The surface this binder covers is a mixed one. A target helix offers aliphatic, acidic and amide side chains, and neighboring strands and loops add aromatic and nonpolar patches with a few scattered charges. It belongs to a DUF4468 domain-containing protein from Bacteroidota, and the binder is an 81-residue minibinder. Both the structures and the binding outcomes described here are computed; none has been measured.

Target sequence: MRIKLTILAVMLFTTVMAQKQINLTPEIKATLPKGLNAFDDKENKESINKMLSHGILPEAYRLSVIDFAYKKDNIIVRFFVGKSEWPADYMEEKTPKYNKLDTRHIKNNSYLILDYRTKTKAYYKIEVNDVKRKNVVTIEIEYNVFVNEEKKKAQNLMNELLESLKFK
Starting binder sequence: GLDSSSLTSDPEEVRRWIEANAEAIRKASDEEVLEALRHINKALKGNAEAKFQLAARLYRAYTGYGGSKEFERRFLEVLAE

The predicted pose of the binder on its target:
Amino acid sequence: MRIKLTILAVMLFTTVMAQKQINLTPEIKATLPKGLNAFDDKENKESINKMLSHGILPEAYRLSVIDFAYKKDNIIVRFFVGKSEWPADYMEEKTPKYNKLDTRHIKNNSYLILDYRTKTKAYYKIEVNDVKRKNVVTIEIEYNVFVNEEKKKAQNLMNELLESLKFK
Amino acid sequence: GLDSSSLTSDPEEVRRWIEANAEAIRKASDEEVLEALRHINKALKGNAEAKFQLAARLYRAYTGYGGSKEFERRFLEVLAE
């Protein structure tokens, strides 16, 4: 068992490096891209109240506040831990014309990446897609459909985040 | 029951309380868990990030990696109080 040495190494490493790390689960760690900051109390309350005021909500509004919510400029990144009620492949199957599903391989991991949108917002929904880890973490990245630069920034945040994921 | 009335403003002590009481939390009623959340909200007032992260840990300890829509709604309503 090397948990004690790993914990010590991680503690020493994080005291030297400036980037913030978060534990999504005891087994899954992410490093937050630079400039991605937590919501304050007012922002969290506004987000929760928006969720509560809707009848049927996209999963991004239902679960992301429970675990983690961050923003950089106008782009919102939410992390969801637990089984997804609306898995990405199910969403793509229901409306394939509008929901674009891709599979991406990074290092030894596979991810389902769903590109979907509402009237005013667009989303990347990212799920671990391997036999051992299905439906344990979802990342939702929200950007403004009317701002082309935000899509590029959202893609860059997604790429950086996925490269940072570490699994035990 | 679950006794959450003595939680402190130290996020690490709240985290350790959740871990130490994981089995009791898993077996608790909805009402006991919502009351624990209220105590966390009070204890961590002014620390928005820690409050939400520890609320998420409490939610996960109770429901695993999912929960009913109705309980999630109630949990969110308390978190926003």

In the starting design, helices 3 and 4 of the binder do most of the work. On helix 3, binder Glu49 pairs with target Lys20, Lys51 with Asp41, and Arg60 with Asp67, while Phe52 packs on Asn44 and Ile48. On helix 4, binder Leu76, Leu79 and Ala80 all rest on target Ile48. This design is the first baseline; the term always means the best design so far.

### Variant 1: position 69

This variant has glutamate in place of Lys69, on helix 4. Carrying this edit, the binder is predicted to form a weaker interaction with the target than the baseline does, so the baseline stands. Lys69 forms a salt bridge with the target's Glu85, and the model finds no reliable placement for its replacement. Charge is the likely reason: glutamate brings a negative side chain to a negative partner.

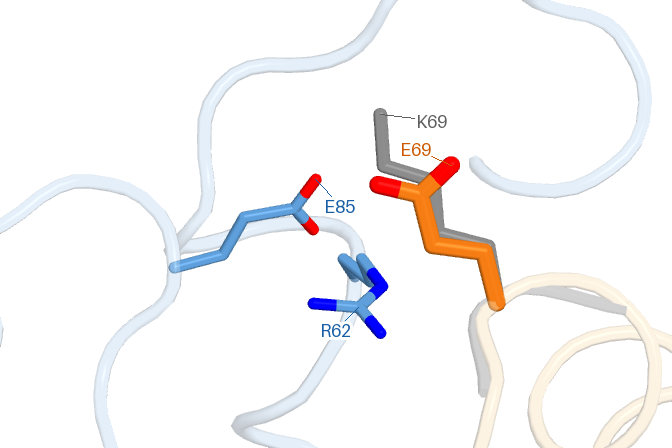
Glutamate (orange) in place of Lys69 (gray), near target residues Arg62 and Glu85 (blue), with the variant laid onto the earlier design's pose. In every panel, a dashed line is a polar contact in that particular model; the description keeps to bonds found in a majority of the models.

### Variant 2: positions 48, 66 and 73

Here proline is in place of Ala48, tyrosine in place of Gly66, and asparagine in place of Arg73. The binder with these edits should, by prediction, bind the target less avidly than the baseline, which is kept. Ala48 packs on target Asp40 and Asp41, and Arg73 on Leu52; Gly66, in a loop, has no steady contact. The new pose is unclear, so no single edit can be blamed, though the shorter asparagine probably covers Leu52 less well.

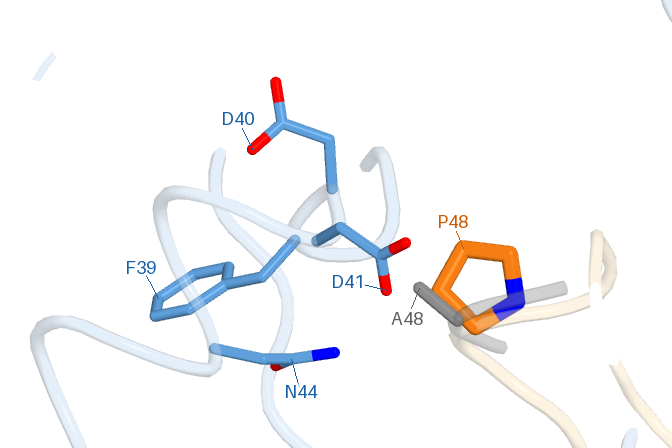
Proline in place of Ala48, with target residues Phe39, Asp40, Asp41 and Asn44.

### Variant 3: position 48

This variant has serine in place of Ala48, on helix 3. The predicted outcome of the edit for engagement of the target is no real change, and the baseline stays. Serine hydrogen-bonds to target Asn44 and to the backbone of Asp41, and still packs on Asp41. The pose shifts, however: binder Phe75 and Leu76 gain target Leu63, while Ala56 loses Ile66 and Tyr65 loses Val81. Gains and losses may simply offset.

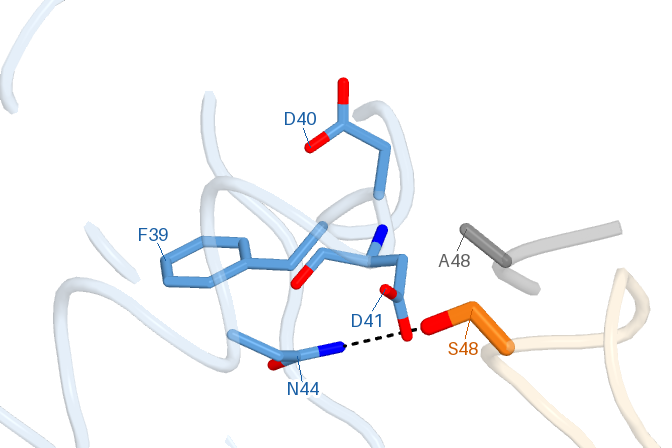
Serine in place of Ala48, with target residues Phe39, Asp40, Asp41 and Asn44.

### Variant 4: positions 49, 65 and 72

Aspartate is in place of Glu49, tryptophan in place of Tyr65, and arginine in place of Glu72. Against the target, these edits make for a much worse binder by prediction, and the baseline stands. Glu49 pairs with target Lys20 and hydrogen-bonds to Tyr70; Tyr65 packs on Thr25, Val81 and Gly82; Glu72 pairs with Arg62. None of the replacements settles convincingly. Arginine facing target Arg62 is a likely contributor, but the edits are not separated.

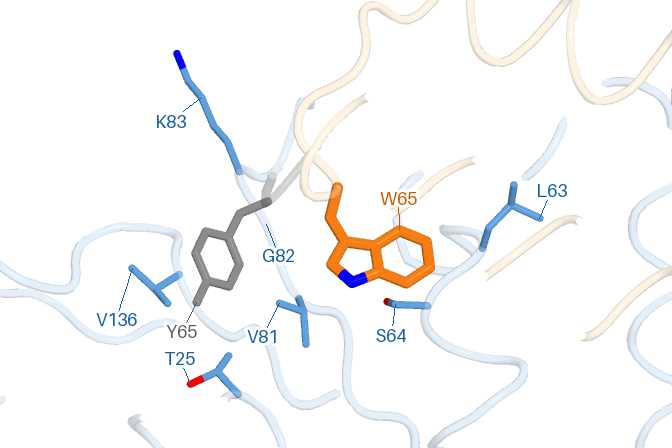
Tryptophan in place of Tyr65, with target residues Thr25, Leu63, Ser64, Val81, Gly82, Lys83 and Val136.

### Variant 5: positions 51 and 52

This variant has arginine in place of Lys51 and glutamine in place of Phe52, both on helix 3. Carrying these edits, the binder is predicted to form an interaction with the target that roughly matches the baseline's, so nothing is carried forward. Arginine keeps the salt bridge with target Asp41, as expected from its like charge. Glutamine gives up phenylalanine's packing on Asn44 and Ile48 for glancing contacts around Ile66 and Asp67. The contacts do not show why that costs so little.

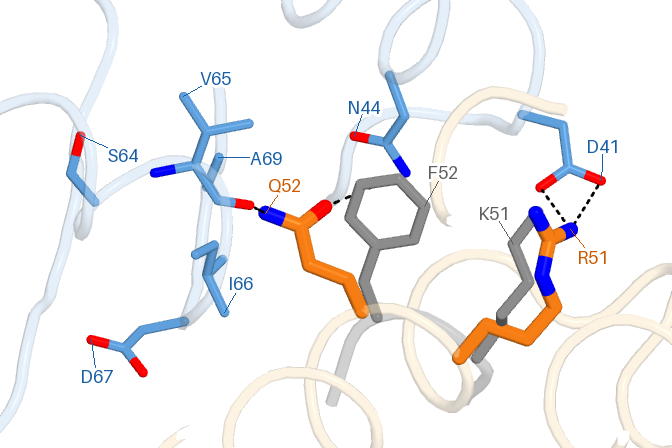
Arginine in place of Lys51 and glutamine in place of Phe52, with target residues Asp41, Asn44, Ser64, Val65, Ile66, Asp67 and Ala69.

### Variant 6: positions 72 and 79

Aspartate is in place of Glu72 and isoleucine in place of Leu79, both on helix 4. The binder with these edits should, by prediction, bind the target far less avidly than the baseline, which remains. Glu72 pairs with target Arg62, and Leu79 packs on Ile48; neither replacement finds a dependable position. Aspartate keeps the charge but is shorter, so it may reach Arg62 less well. The share owed to isoleucine is unknown.

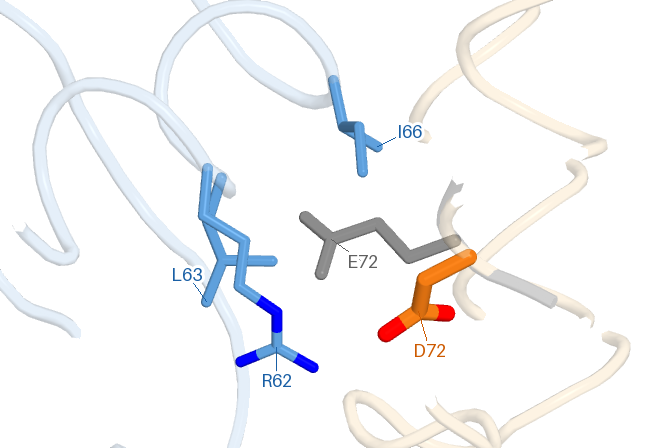
Aspartate in place of Glu72, with target residues Arg62, Leu63 and Ile66 and the variant laid onto the earlier design's pose.

### Variant 7: position 73

This variant has lysine in place of Arg73, on helix 4. The predicted outcome of the edit for engagement of the target is a loss, and the baseline stays. Arg73 packs on target Leu52, a contact not reliably recovered with lysine. Since lysine is also positive, charge alone does not seem to be enough; arginine's larger end group probably covers the leucine better.

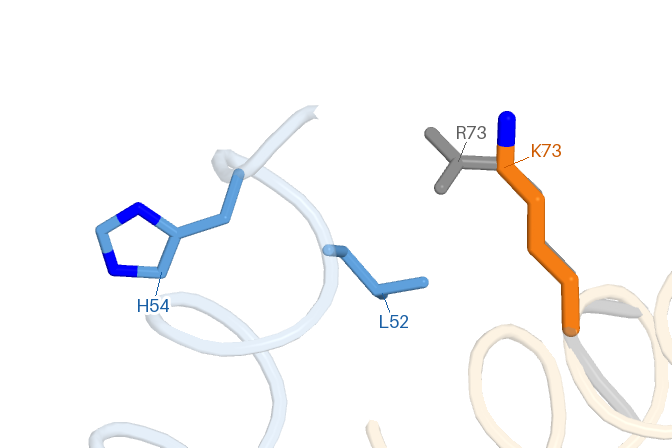
Lysine in place of Arg73, with target residues Leu52 and His54 and the variant laid onto the earlier design's pose.

### Variant 8: positions 57, 72 and 80

Phenylalanine is in place of Arg57, glutamine in place of Glu72, and leucine in place of Ala80. Against the target, these edits make for a much better binder by prediction, and this variant becomes the new baseline. Leu80 reaches target Lys45, Ile48 and Asn49, where alanine met only Ile48. Gln72 exchanges the salt bridge with Arg62 for packing on Leu57, and Phe57 has no steady contact yet. The larger nonpolar side chain at 80 is a plausible source of the gain, though not an isolated one.

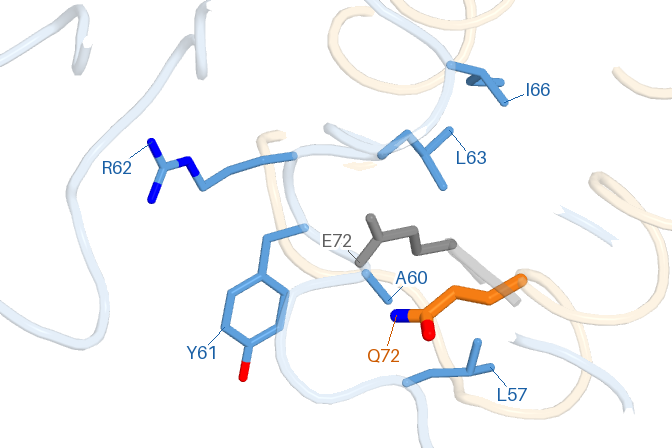
Glutamine in place of Glu72, with target residues Leu57, Ala60, Tyr61, Arg62, Leu63 and Ile66.

### Variant 9: position 56

This variant has serine in place of Ala56, on helix 3. Carrying this edit, the binder is predicted to form an interaction with the target about equal to the baseline's, so the baseline stands. Alanine packs on target Asp67, serine on neighboring Ile66. The two side chains are close in size, which probably explains the small effect.

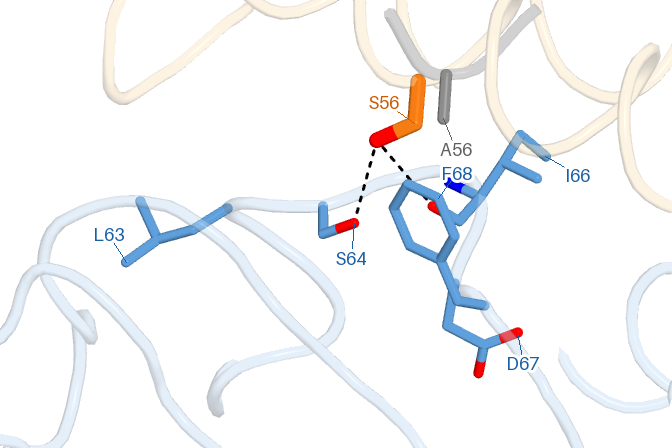
Serine in place of Ala56, with target residues Leu63, Ser64, Ile66, Asp67 and Phe68.

### Variant 10: positions 56, 66 and 80

Tyrosine is in place of Ala56, serine in place of Gly66, and tyrosine in place of Leu80. The binder with these edits should, by prediction, bind the target far less avidly than the baseline, which is retained. Ala56 packs on target Asp67, and Leu80 on Lys45, Ile48 and Asn49; the model no longer places this region with confidence. Tyrosine is much bulkier than alanine, so crowding at 56 is possible, but the edits cannot be told apart.

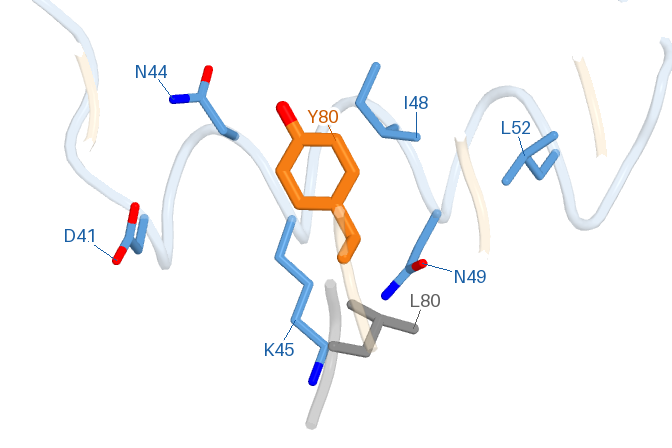
Tyrosine in place of Leu80, with target residues Asp41, Asn44, Lys45, Ile48, Asn49 and Leu52.

### Variant 11: positions 56, 65 and 80

Methionine is in place of Ala56, leucine in place of Tyr65, and asparagine in place of Leu80. The predicted outcome of these edits for engagement of the target is a large loss, and the baseline stays. Tyr65, in a loop, packs on target Val81 and Gly82, while Leu80 covers Ile48 and its neighbors. Polar asparagine probably suits Ile48 less well than leucine does, but this variant does not isolate it.

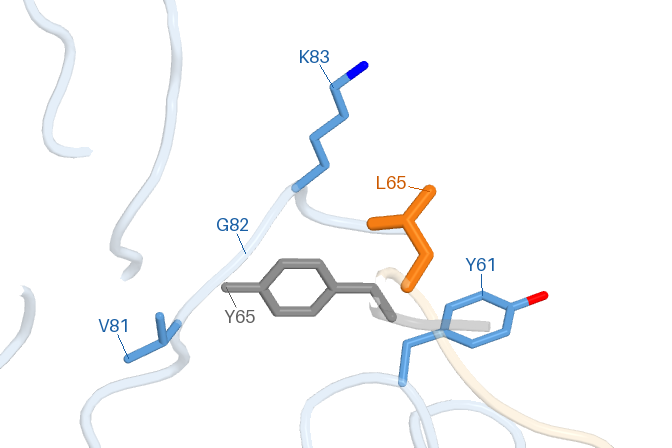
Leucine in place of Tyr65, with target residues Tyr61, Val81, Gly82 and Lys83 and the variant laid onto the earlier design's pose.

### Variant 12: position 48

This variant has serine in place of Ala48, now alongside Phe57, Gln72 and Leu80. Against the target, the edit makes for a better binder by prediction, and it is carried forward. Serine hydrogen-bonds to target Asp41 and Asn44, which alanine cannot do with its side chain. The pose also shifts: binder Glu19 gains Pro26, and Gln53 exchanges a hydrogen bond to Tyr70 for one to the backbone of Asn23. The same edit made no real difference in the starting design, so its value seems to depend on its surroundings.

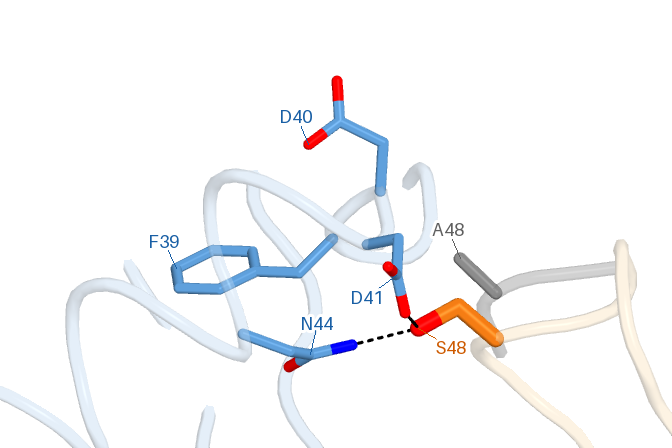
Serine in place of Ala48, with target residues Phe39, Asp40, Asp41 and Asn44.

### Variant 13: positions 15 and 55

Tyrosine is in place of Arg15, on helix 1, and glutamine in place of Ala55, on helix 3. Carrying these edits, the binder is predicted to form a weaker interaction with the target than the baseline does, so the baseline stands. Both original residues only graze the target, and both replacements lack steady contact. The pose shifts, costing Glu19 its packing on Pro26 and Gln53 its hydrogen bond to the backbone of Asn23. The loss may come through these neighbors.

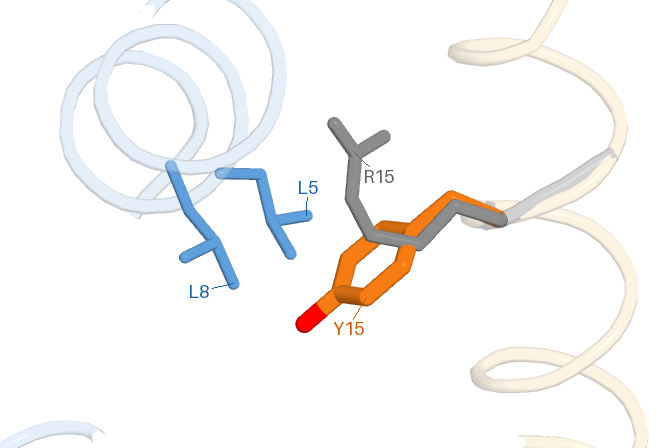
Tyrosine in place of Arg15, with target residues Leu5 and Leu8 and the old binder laid onto the new pose.

### Variant 14: positions 57 and 77

Arginine is in place of Phe57 and lysine in place of Glu77. The binder with these edits should, by prediction, bind the target less avidly than the baseline, which is kept. Phe57 now packs on target Asn23, Leu24, Thr25, Pro26 and Val81; arginine holds none of them steadily. Lys77 only grazes Leu52, where glutamate packs. A charged side chain probably suits the largely nonpolar patch near 57 poorly, though lysine may share the blame.

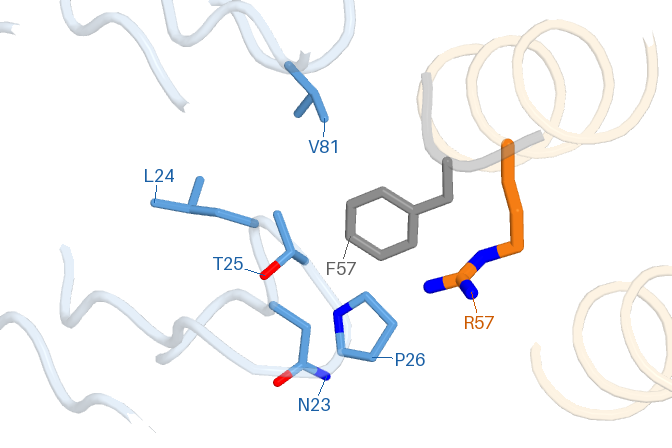
Arginine in place of Phe57, with target residues Asn23, Leu24, Thr25, Pro26 and Val81.

### Variant 15: positions 15 and 56

Asparagine is in place of Arg15 and glutamine in place of Ala56. The predicted outcome of these edits for engagement of the target is a loss, and the baseline stays. Gln56 keeps alanine's packing on target Ile66, Phe68 and Val81 and adds a hydrogen bond to the backbone of Ile66. Elsewhere, binder Phe57 loses Val81 and Leu76 loses Ile66. The contacts do not settle why the balance is unfavorable.

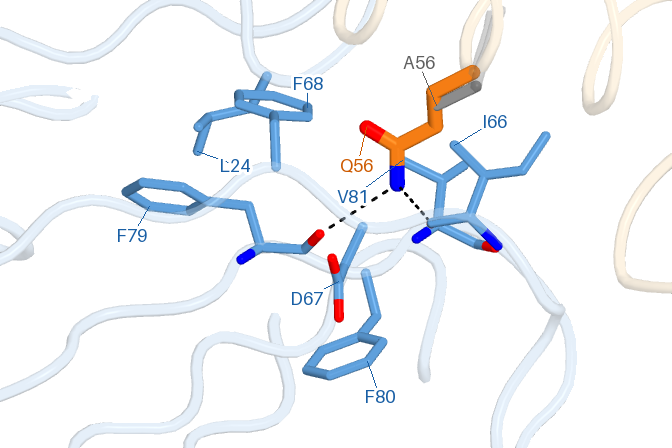
Glutamine in place of Ala56, with target residues Leu24, Ile66, Asp67, Phe68, Phe79, Phe80 and Val81.

### Variant 16: positions 30, 69 and 80

Proline is in place of both Asp30 and Lys69, and lysine in place of Leu80. Against the target, these edits make for a much worse binder by prediction, and the baseline stands. Asp30, on helix 2, has no steady contact, but Lys69 pairs with target Glu85 and Leu80 packs on Lys45, Ile48 and Asn49. Proline cannot supply the salt bridge, and lysine at 80 would put a positive charge near Lys45. Either could contribute.

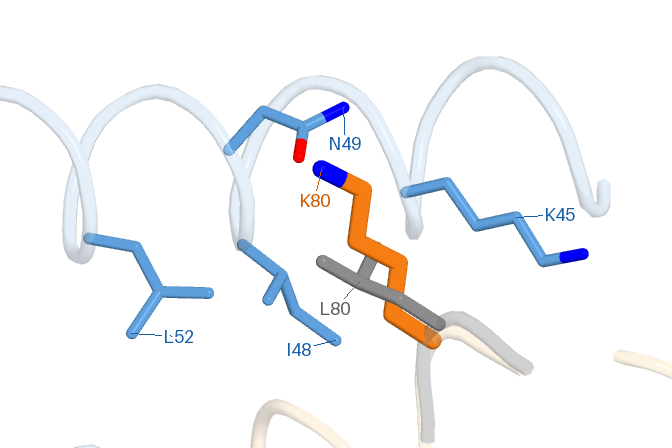
Lysine in place of Leu80, with target residues Lys45, Ile48, Asn49 and Leu52 and the variant laid onto the earlier design's pose.

### Variant 17: positions 52 and 60

Glutamine is in place of Phe52 and tyrosine in place of Arg60, both on helix 3. Carrying these edits, the binder is predicted to form a stronger interaction with the target than the baseline does, and it becomes the new baseline. Gln52 packs on target Asn44 and Phe68 and hydrogen-bonds to the backbone of Asp67. Tyr60 gives up a salt bridge with Glu27 but packs on Val81 and Gly82. Glutamine's polar reach and tyrosine's broad ring both plausibly help; their shares are unknown.

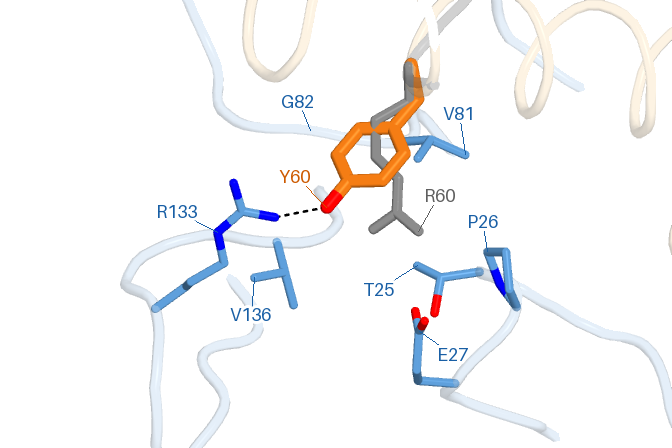
Tyrosine in place of Arg60, with target residues Thr25, Pro26, Glu27, Val81, Gly82, Arg133 and Val136.

### Variant 18: position 53

This variant has threonine in place of Gln53, on helix 3. The binder with this edit should, by prediction, bind the target far less avidly than the baseline, which is kept. Threonine still packs on target Phe68 but loses glutamine's hydrogen bond to the backbone of Asn23. Its shorter side chain probably cannot make up for that contact.

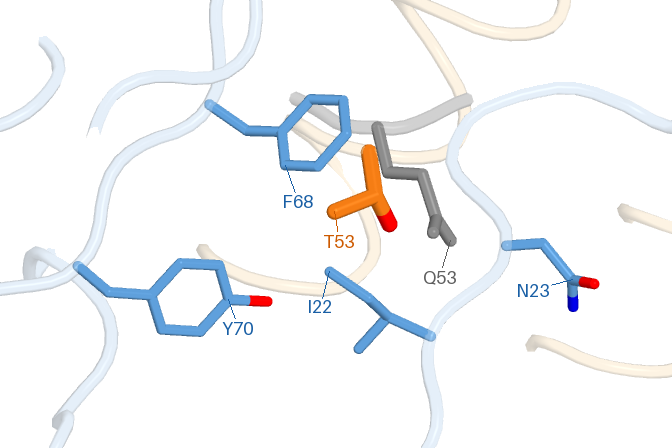
Threonine in place of Gln53, with target residues Ile22, Asn23, Phe68 and Tyr70.

### What this target wants from a binder

The best design overall is the baseline carrying Gln52 and Tyr60, predicted to bind far better than the start.

Final binder sequence: GLDSSSLTSDPEEVRRWIEANAEAIRKASDEEVLEALRHINKALKGNSEAKQQLAAFLYYAYTGYGGSKEFQRRFLEVLLE

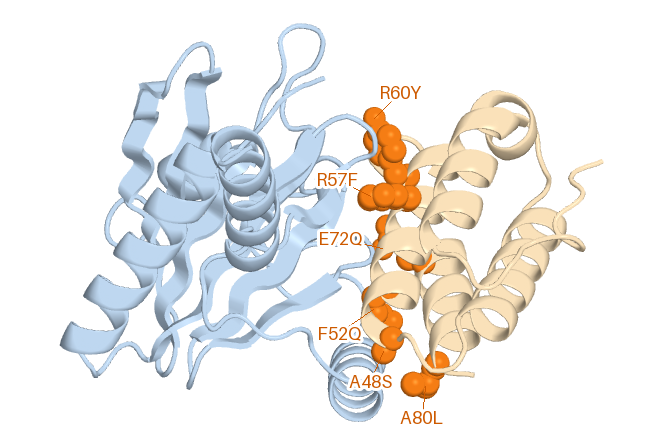
The whole final complex, with the target pale blue, the binder pale orange, and the side chains that differ from the start shown as orange spheres.

The predictions favor a binder whose helix 4 lays nonpolar side chains over target Ile48 and Leu52. Leu76, Leu79 and Leu80 do this in the final design; tyrosine, asparagine and lysine at 80 appear only in much weaker combinations. Arg73 is best kept, since even lysine is predicted to cost affinity. Lys69 suits target Glu85, and a negative charge there should be avoided.

Helix 3 needs more polar precision. Gln53 is the clearest case, because threonine alone brings a large predicted loss. Serine at 48 helps in the improved design, a positive charge at 51 answers target Asp41, and Glu49 pairs with Lys20. Position 56 favors something small: serine is tolerated, while larger side chains appear only in weaker combinations. Phenylalanine at 57 and tyrosine at 60 offer broad surfaces to the strands around Val81, and Gln52 reaches the backbone of Asp67, though the evidence for these three comes from combined edits.